An aspartate on one of the target's helices stands out at this site: in the starting model, the binder meets it with a salt bridge, a hydrogen bond to its backbone and a cluster of aromatic rings. The target is an Alba-like DNA/RNA-binding domain protein from Aeropyrum, and the binder is a nanobody of 118 residues. All structures and binding effects here are computed estimates, and none has been checked by experiment.

Target sequence: MPQRGFIRVKDGVNPEDLAITLVVECKERGRVRLRAVGSEVCTLFESLRIAQETLGRQLKIQILDIKPNFSGPTRETEIVVEASLDE

Starting nanobody: QVQLQESGGGLVQPGGSLRLSCIASGRTSGIIFMGWFRQVPGKERTFVSGILWSDDEPYYVNSVKGRFTISRDRAKNTVYLQMNSLKPEDTAVYYCAALSRPDFKYYWGQGTQVTVSS

Computed backbone of the complex, before any changes:
């Protein structure tokens, strides 16, 4: 079965809440994939910073996709990121 | 659903100690993380400490390391936060939080006030 577990970063999400979810997913599954649009990209990276602080170590962060969203109501770029515990 | 009940807050002088407790009930078999956030009025709540259920690994925000200790009682689905060397900046409402799978949904307690003041 294809793997499709993306966390969509929602407008207004508390970055501290999201950071703990990221910590848990990284510890439980080794990685987490996230999708964010526009201003939520800043929230995504703030949450990653907090997650790294909480874990006490750096995460491997990869940009999986960047796509313009010229047809949606926000007209903002979408980004897909994977964060993982690197050996 | 998961219900969380906190206890142990109060008023304490700087340098004092408090111990918070949080008991989880309901559908607790899915809990993967339990811990504490705190909130000062007018600000978003921030992470304080928590424990990962799978390996009992504790996590702390830097500002509380060495002063706060999180632990759990496996028999009671309970977490404890021992807060030592309390400072006025620790004053906040402390919320117990549980993160549950498969939905990765947060559950929150009603909050307990901690006030550190002369």
């Amino acid at each position: 079965m294809p793997q499709r577990g993306f966390i969509r970063v929602k407008d207004g999400v508390n970055p501290e809440d999201l950071a703990i979810t990221l910590v848990v997913e990284c510890k439980e599954r080794g990685r987490v994939r996230l999708r964010a649009v526009g201003s939520e990209v800043c929230t995504l990276f703030e949450s990653l910073r907090i997650a790294q602080e909480t874990l006490g170590r750096q995460l491997k962060i990869q940009i999986l996709d960047i796509k313009p969203n010229f047809s949606g109501p926000t007209r903002e770029t979408e980004i897909v990121v994977e964060a993982s515990l690197d050996e | 659903q998961v219900q969380l009940q906190e206890s142990g807050g109060g008023l304490v002088q700087p340098g004092g100690s408090l111990r918070l407790s949080c008991i989880a009930s309901g559908r607790t078999s899915g809990i993967i993380f339990m811990g504490w956030f705190r909130q000062v009025p007018g600000k978003e709540r921030t992470f304080v400490s928590g424990i990962l259920w799978s390996d009992d690994e504790p996590y702390y925000v830097n500002s509380v390391k060495g002063r706060f200790t999180i632990s759990r009682d496996r028999a009671k689905n309970t977490v404890y936060l021992q807060m030592n060397s309390l400072k006025p900046e620790d004053t906040a409402v402390y919320y117990c939080a549980a993160l549950s799978r498969p939905d990765f949904k947060y559950y929150w307690g009603q909050g307990t006030q901690v006030t550190v003041s002369s």

Numbering runs sequentially along each chain and follows no antibody scheme. The aspartate is target D17. Further along its helix come the nonpolar I20, V23 and V24, with T21 among them, and then the charged E25, K27 and E28. Each candidate makes one edit to the current lead, which is the starting nanobody at first, and is compared with that lead.

Q: Can you tell me whether F33Y, in the binder's CDR1, affects binding?

A: It seems to: predicted binding weakens sharply. Binder F33 rests against target I20 and V24, whereas the tyrosine version yields no reliable model of the complex. The edit adds only a hydroxyl, which may find neither room nor a hydrogen-bond partner on this nonpolar patch. F33 stays.

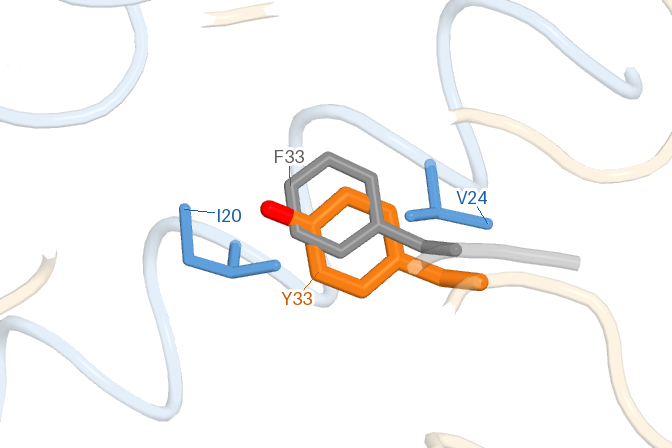
F33Y is shown beside target I20 and V24, with the old side chain gray, the new one orange and the target's residues blue. In every panel, a dashed line is a polar contact in that particular model; only those that persist from model to model count as bonds in the text.

Q: What does F33W do to binding?

A: It weakens predicted binding, though less than tyrosine does. Tryptophan still lies against target I20 and V24. Elsewhere, however, binder F37 loses contact with target E16 and D17, and binder R45 loses its backbone hydrogen bond with target N14. The larger ring may shift the nanobody enough to loosen its framework contacts, so the current lead keeps phenylalanine.

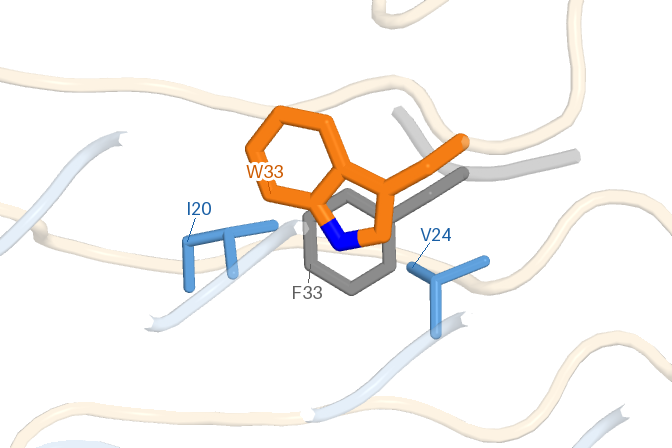
F33W is shown with target I20 and V24.

Q: How does Y106D, in CDR3, rate: better binder, worse binder or equivalent?

A: A much worse binder, by prediction. Binder Y106 lies against target D17 and hydrogen-bonds to its backbone. With aspartate there, the nanobody cannot be placed on the target with confidence. A likely reading is that the short side chain gives up both the ring's surface and its reach, while bringing a negative charge toward another. The edit is dropped.

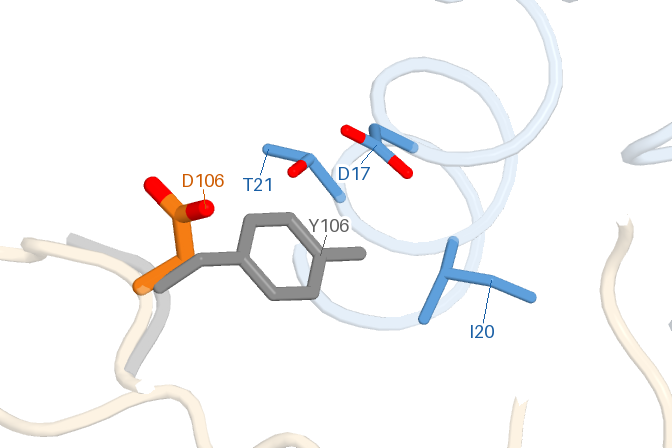
Y106D is overlaid on the earlier design's bound position, with target D17, I20 and T21.

Q: If L99P were made in CDR3, would binding suffer?

A: Yes, binding is expected to suffer badly. Binder L99 sits against target T21 and V24, and the proline version has no dependable bound arrangement. Proline offers less nonpolar reach than leucine and also constrains the backbone, so lost packing or a distorted loop could be responsible. L99 remains.

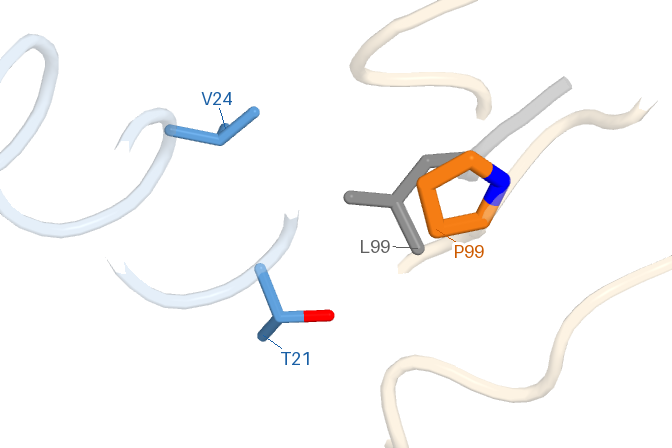
L99P appears next to target T21 and V24.

Q: Does L52Y, in CDR2, affect how the binder binds?

A: It seems to: modelled binding falls steeply. Binder L52 nestles against target V24 and K27, whose long hydrocarbon stem can serve as a packing surface. Tyrosine leaves the complex too uncertain to read contacts from. Its long, rigid ring may not fit where leucine does, and the current lead is unchanged.

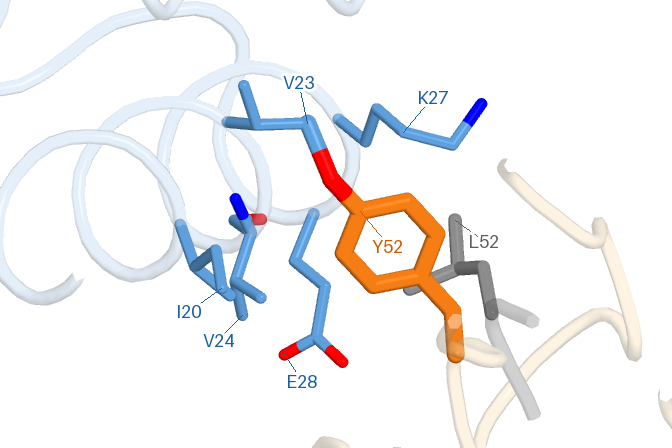
L52Y is drawn among target I20, V23, V24, K27 and E28.

Q: What does F104N, in CDR3, do to binding?

A: It strengthens predicted binding. Binder F104 leans a nonpolar ring on the acidic target E25. Asparagine instead forms a hydrogen bond with E25 and makes contact with target T21. A small amide plausibly suits this polar edge of the site better than a ring that cannot donate a conventional hydrogen bond. This candidate becomes the current lead, and N104 is carried forward.

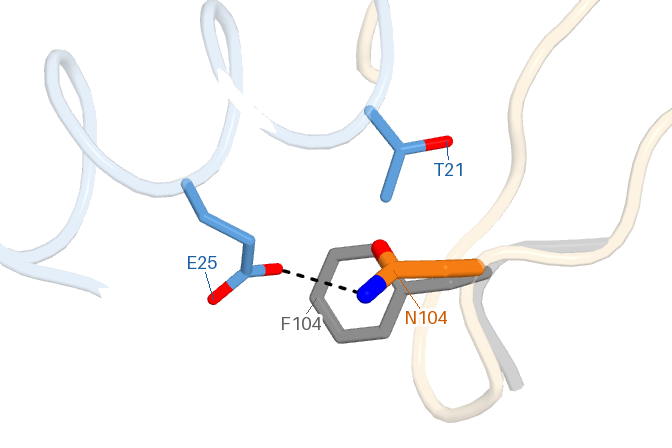
F104N is shown with target T21 and E25.

Q: Is Y106K a better binder, a worse binder or an equivalent one?

A: A far worse binder in the prediction. Lysine might seem a natural partner for target D17, but no trustworthy complex emerges. Tyrosine's packing and its hydrogen bond to the D17 backbone apparently supply something that an opposite charge on a flexible chain does not. Y106 is retained.

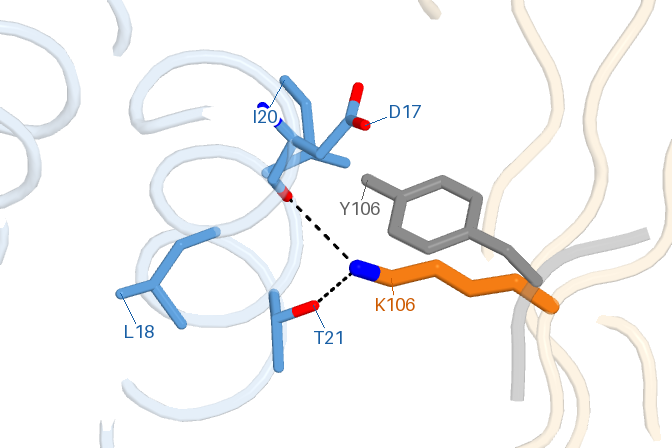
Y106K appears with target D17, L18, I20 and T21.

Q: If D55Y were made in CDR2, would binding suffer?

A: Yes, computed binding would suffer. Binder D55 only grazes target K27, and tyrosine merely brushes K27 and E28. These faint contacts do not explain the decline, although removing a negative charge near the lysine may contribute. The current lead keeps D55.

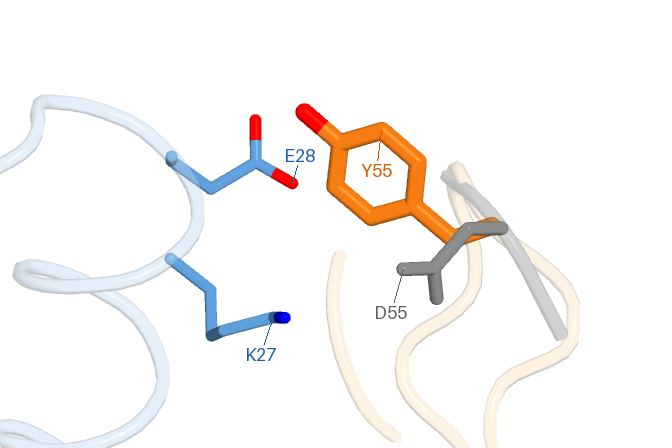
D55Y is shown near target K27 and E28.

Q: Can you tell me whether Y106Q affects binding?

A: It seems to: predicted binding drops greatly. Glutamine is neutral and can form hydrogen bonds, yet the model finds no convincing substitute for the way tyrosine sits on target D17. Unwelcome charge therefore cannot be the whole explanation at this position, and loss of the aromatic ring looks like the common cause. The edit is set aside.

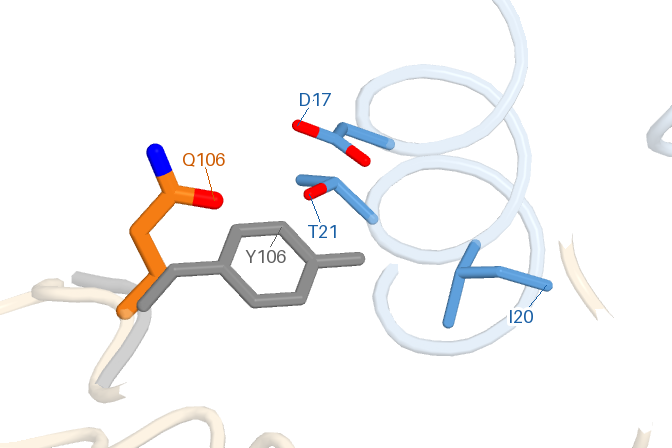
Y106Q is superimposed on the earlier design's bound position, alongside target D17, I20 and T21.

Q: What does L52R do to binding?

A: It greatly weakens modelled binding. Leucine's contacts with target V24 and K27 give way to a complex that cannot be modelled reliably. Although target E28 is nearby, arginine would put a long, positive side chain beside a valine and a lysine. Like tyrosine, it may simply be too large for the spot. L52 stays.

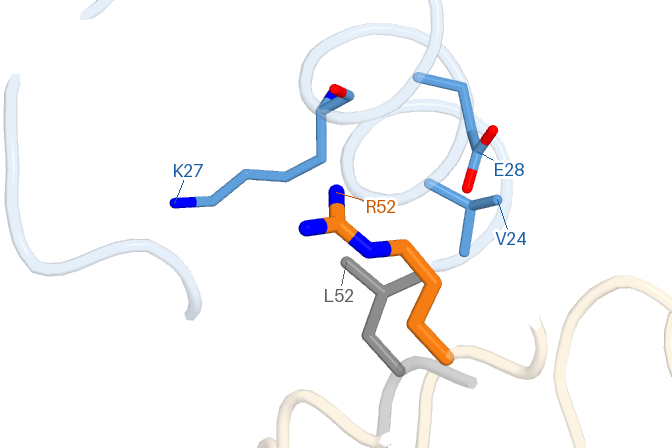
L52R is drawn with target V24, K27 and E28.

Q: How does L52F rate: better binder, worse binder or equivalent?

A: A much worse binder, as computed. Phenylalanine is nonpolar like leucine, but again no bound arrangement is credible, so being hydrophobic is not enough against target V24 and K27. Tyrosine, arginine and phenylalanine are all larger than leucine, which suggests a limit on size or shape. The current lead stands.

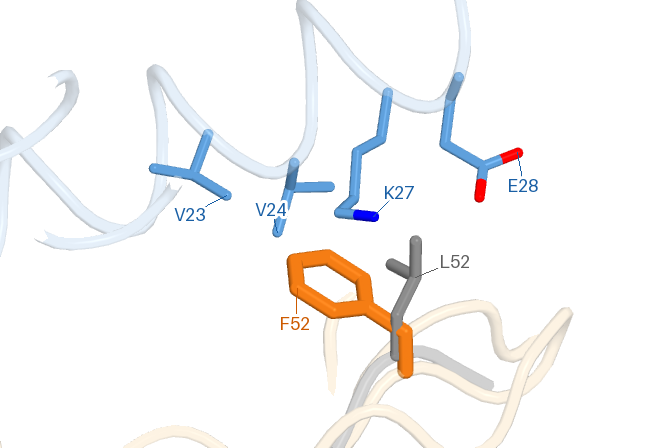
L52F appears among target V23, V24, K27 and E28.

Q: If Y106R were made, would binding suffer?

A: Yes, severely, according to the prediction. Arginine has a flat end that can donate hydrogen bonds and could in principle pair with target D17, but the nanobody's placement becomes uncertain. Binder R45 already forms a salt bridge with D17, so another positive charge may offer little in exchange for tyrosine's ring. The edit is not kept.

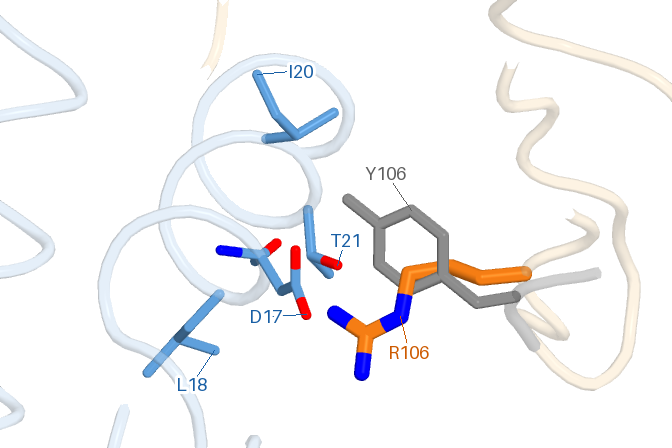
Y106R is shown with target D17, L18, I20 and T21.

Q: Does L99Q affect how the binder binds?

A: It seems to: expected binding weakens by a wide margin. Glutamine replaces the leucine lying on target T21 and V24, and no reliable complex results. Since glutamine lacks proline's backbone constraint, the simplest inference covering both edits is that this position needs leucine's branched, nonpolar surface. L99 is kept.

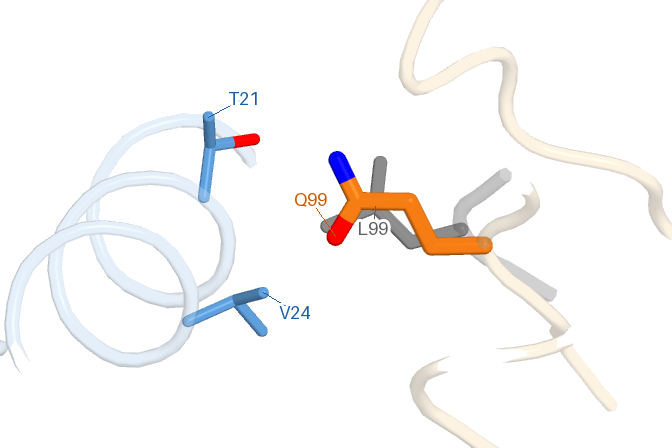
L99Q is drawn beside target T21 and V24.

Q: What does I32K, in CDR1, do to binding?

A: It strengthens binding in the model. Binder I32 contacts only target V24. Lysine keeps that contact, extends along target E28 and forms salt bridges with E25 and E28. Its hydrocarbon stem and charged tip seem well matched to a place where nonpolar surface borders acidic residues.

The gain comes despite the loss of binder S54's hydrogen bond to E28 and binder R101's salt bridge with E25. This candidate becomes the current lead, carrying both K32 and N104.

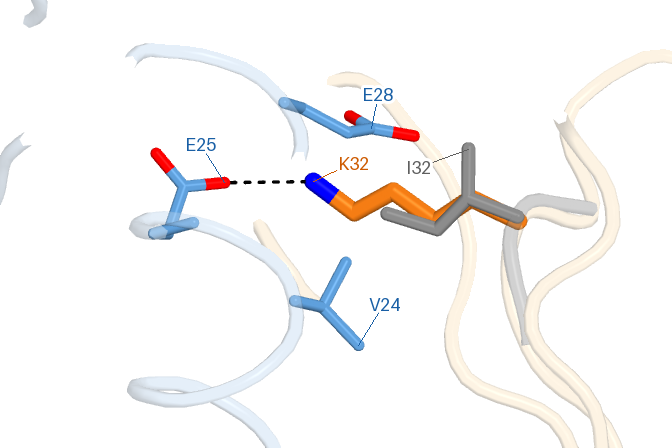
I32K is shown with target V24, E25 and E28.

Q: Is Y106E a better binder, a worse binder or an equivalent one?

A: A far worse binder, the prediction says. Glutamate reaches farther than aspartate, but it too brings a negative charge toward target D17, and the complex again cannot be modelled with confidence. Acidic, basic and neutral replacements all fare alike, which points to a need for tyrosine's ring, perhaps together with its hydrogen bond to the D17 backbone. Y106 remains.

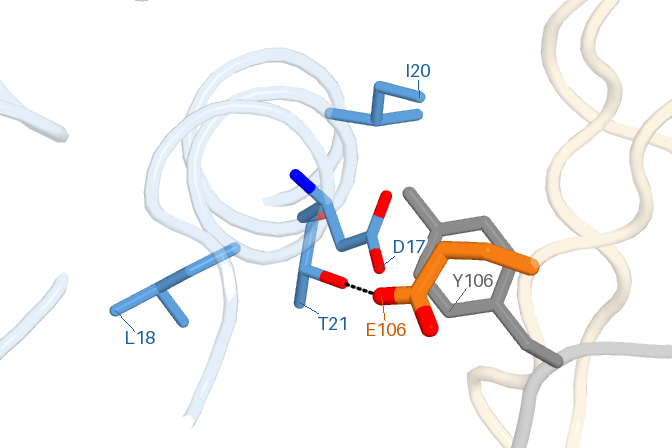
Y106E appears with target D17, L18, I20 and T21.

Q: If Y59R were made in CDR2, would binding suffer?

A: Yes, predicted binding would suffer. Binder Y59 lies across target V23 and T54. Arginine keeps the T54 contact and hydrogen-bonds to that residue's backbone, but it leaves V23 and places a positive charge close to target K27.

Other contacts shift too. Binder L52 gains contact with target V23, binder L99 reaches target I20, and binder D55 replaces binder E57 as the salt-bridge partner of K27. Meanwhile, binder K32 loses its salt bridge with target E25, and binder F33 comes off target V24. Repulsion and lost packing probably outweigh the gains, so Y59 stays.

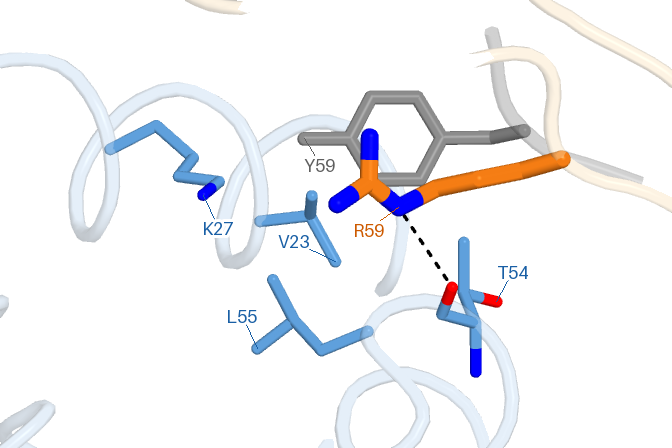
Y59R is drawn with target V23, K27, T54 and L55.

The best design overall combines F104N and I32K, and it is predicted to bind far better than the starting nanobody, with a confidently modelled interface. In that model, binder R101 pairs with target E28. Binder N104 still touches target T21, although its hydrogen bond to E25 no longer appears.

Final nanobody: QVQLQESGGGLVQPGGSLRLSCIASGRTSGIKFMGWFRQVPGKERTFVSGILWSDDEPYYVNSVKGRFTISRDRAKNTVYLQMNSLKPEDTAVYYCAALSRPDNKYYWGQGTQVTVSS

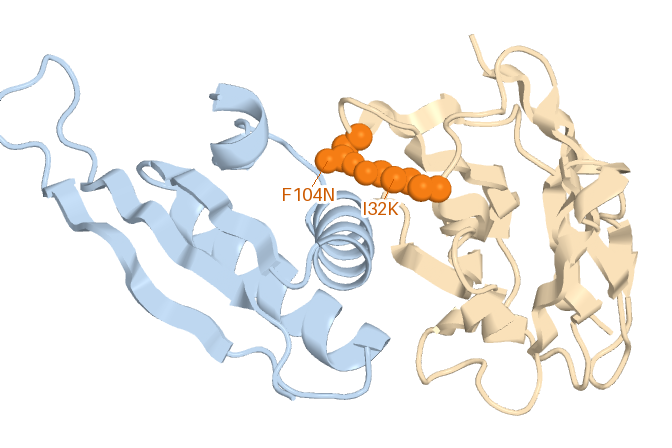
The whole final complex shows the target in pale blue and the binder in pale orange, with the side chains that differ from the start as orange spheres.

The predictions favor a binder that covers the nonpolar middle of this helix with closely fitted side chains: phenylalanine at 33 against target I20 and V24, leucine at 52 against V24 and K27, and leucine at 99 against T21 and V24. They also favor tyrosine at 106 on target D17 and at 59 across target V23 and T54. Binder F37, R45, T46, F47 and W108 hold the region around target E16 and D17, and binder E57 pairs with target K27, though no edit tests these positions.

The predicted gains lie at the acidic edge of the site, where lysine at 32 reaches target E25 and E28 and a small, polar asparagine at 104 sits by target T21. The models argue against larger side chains at 33 or 52, proline or glutamine at 99, and charged or amide replacements for Y106. Near target K27, they disfavor both arginine at 59 and exchanging D55 for tyrosine.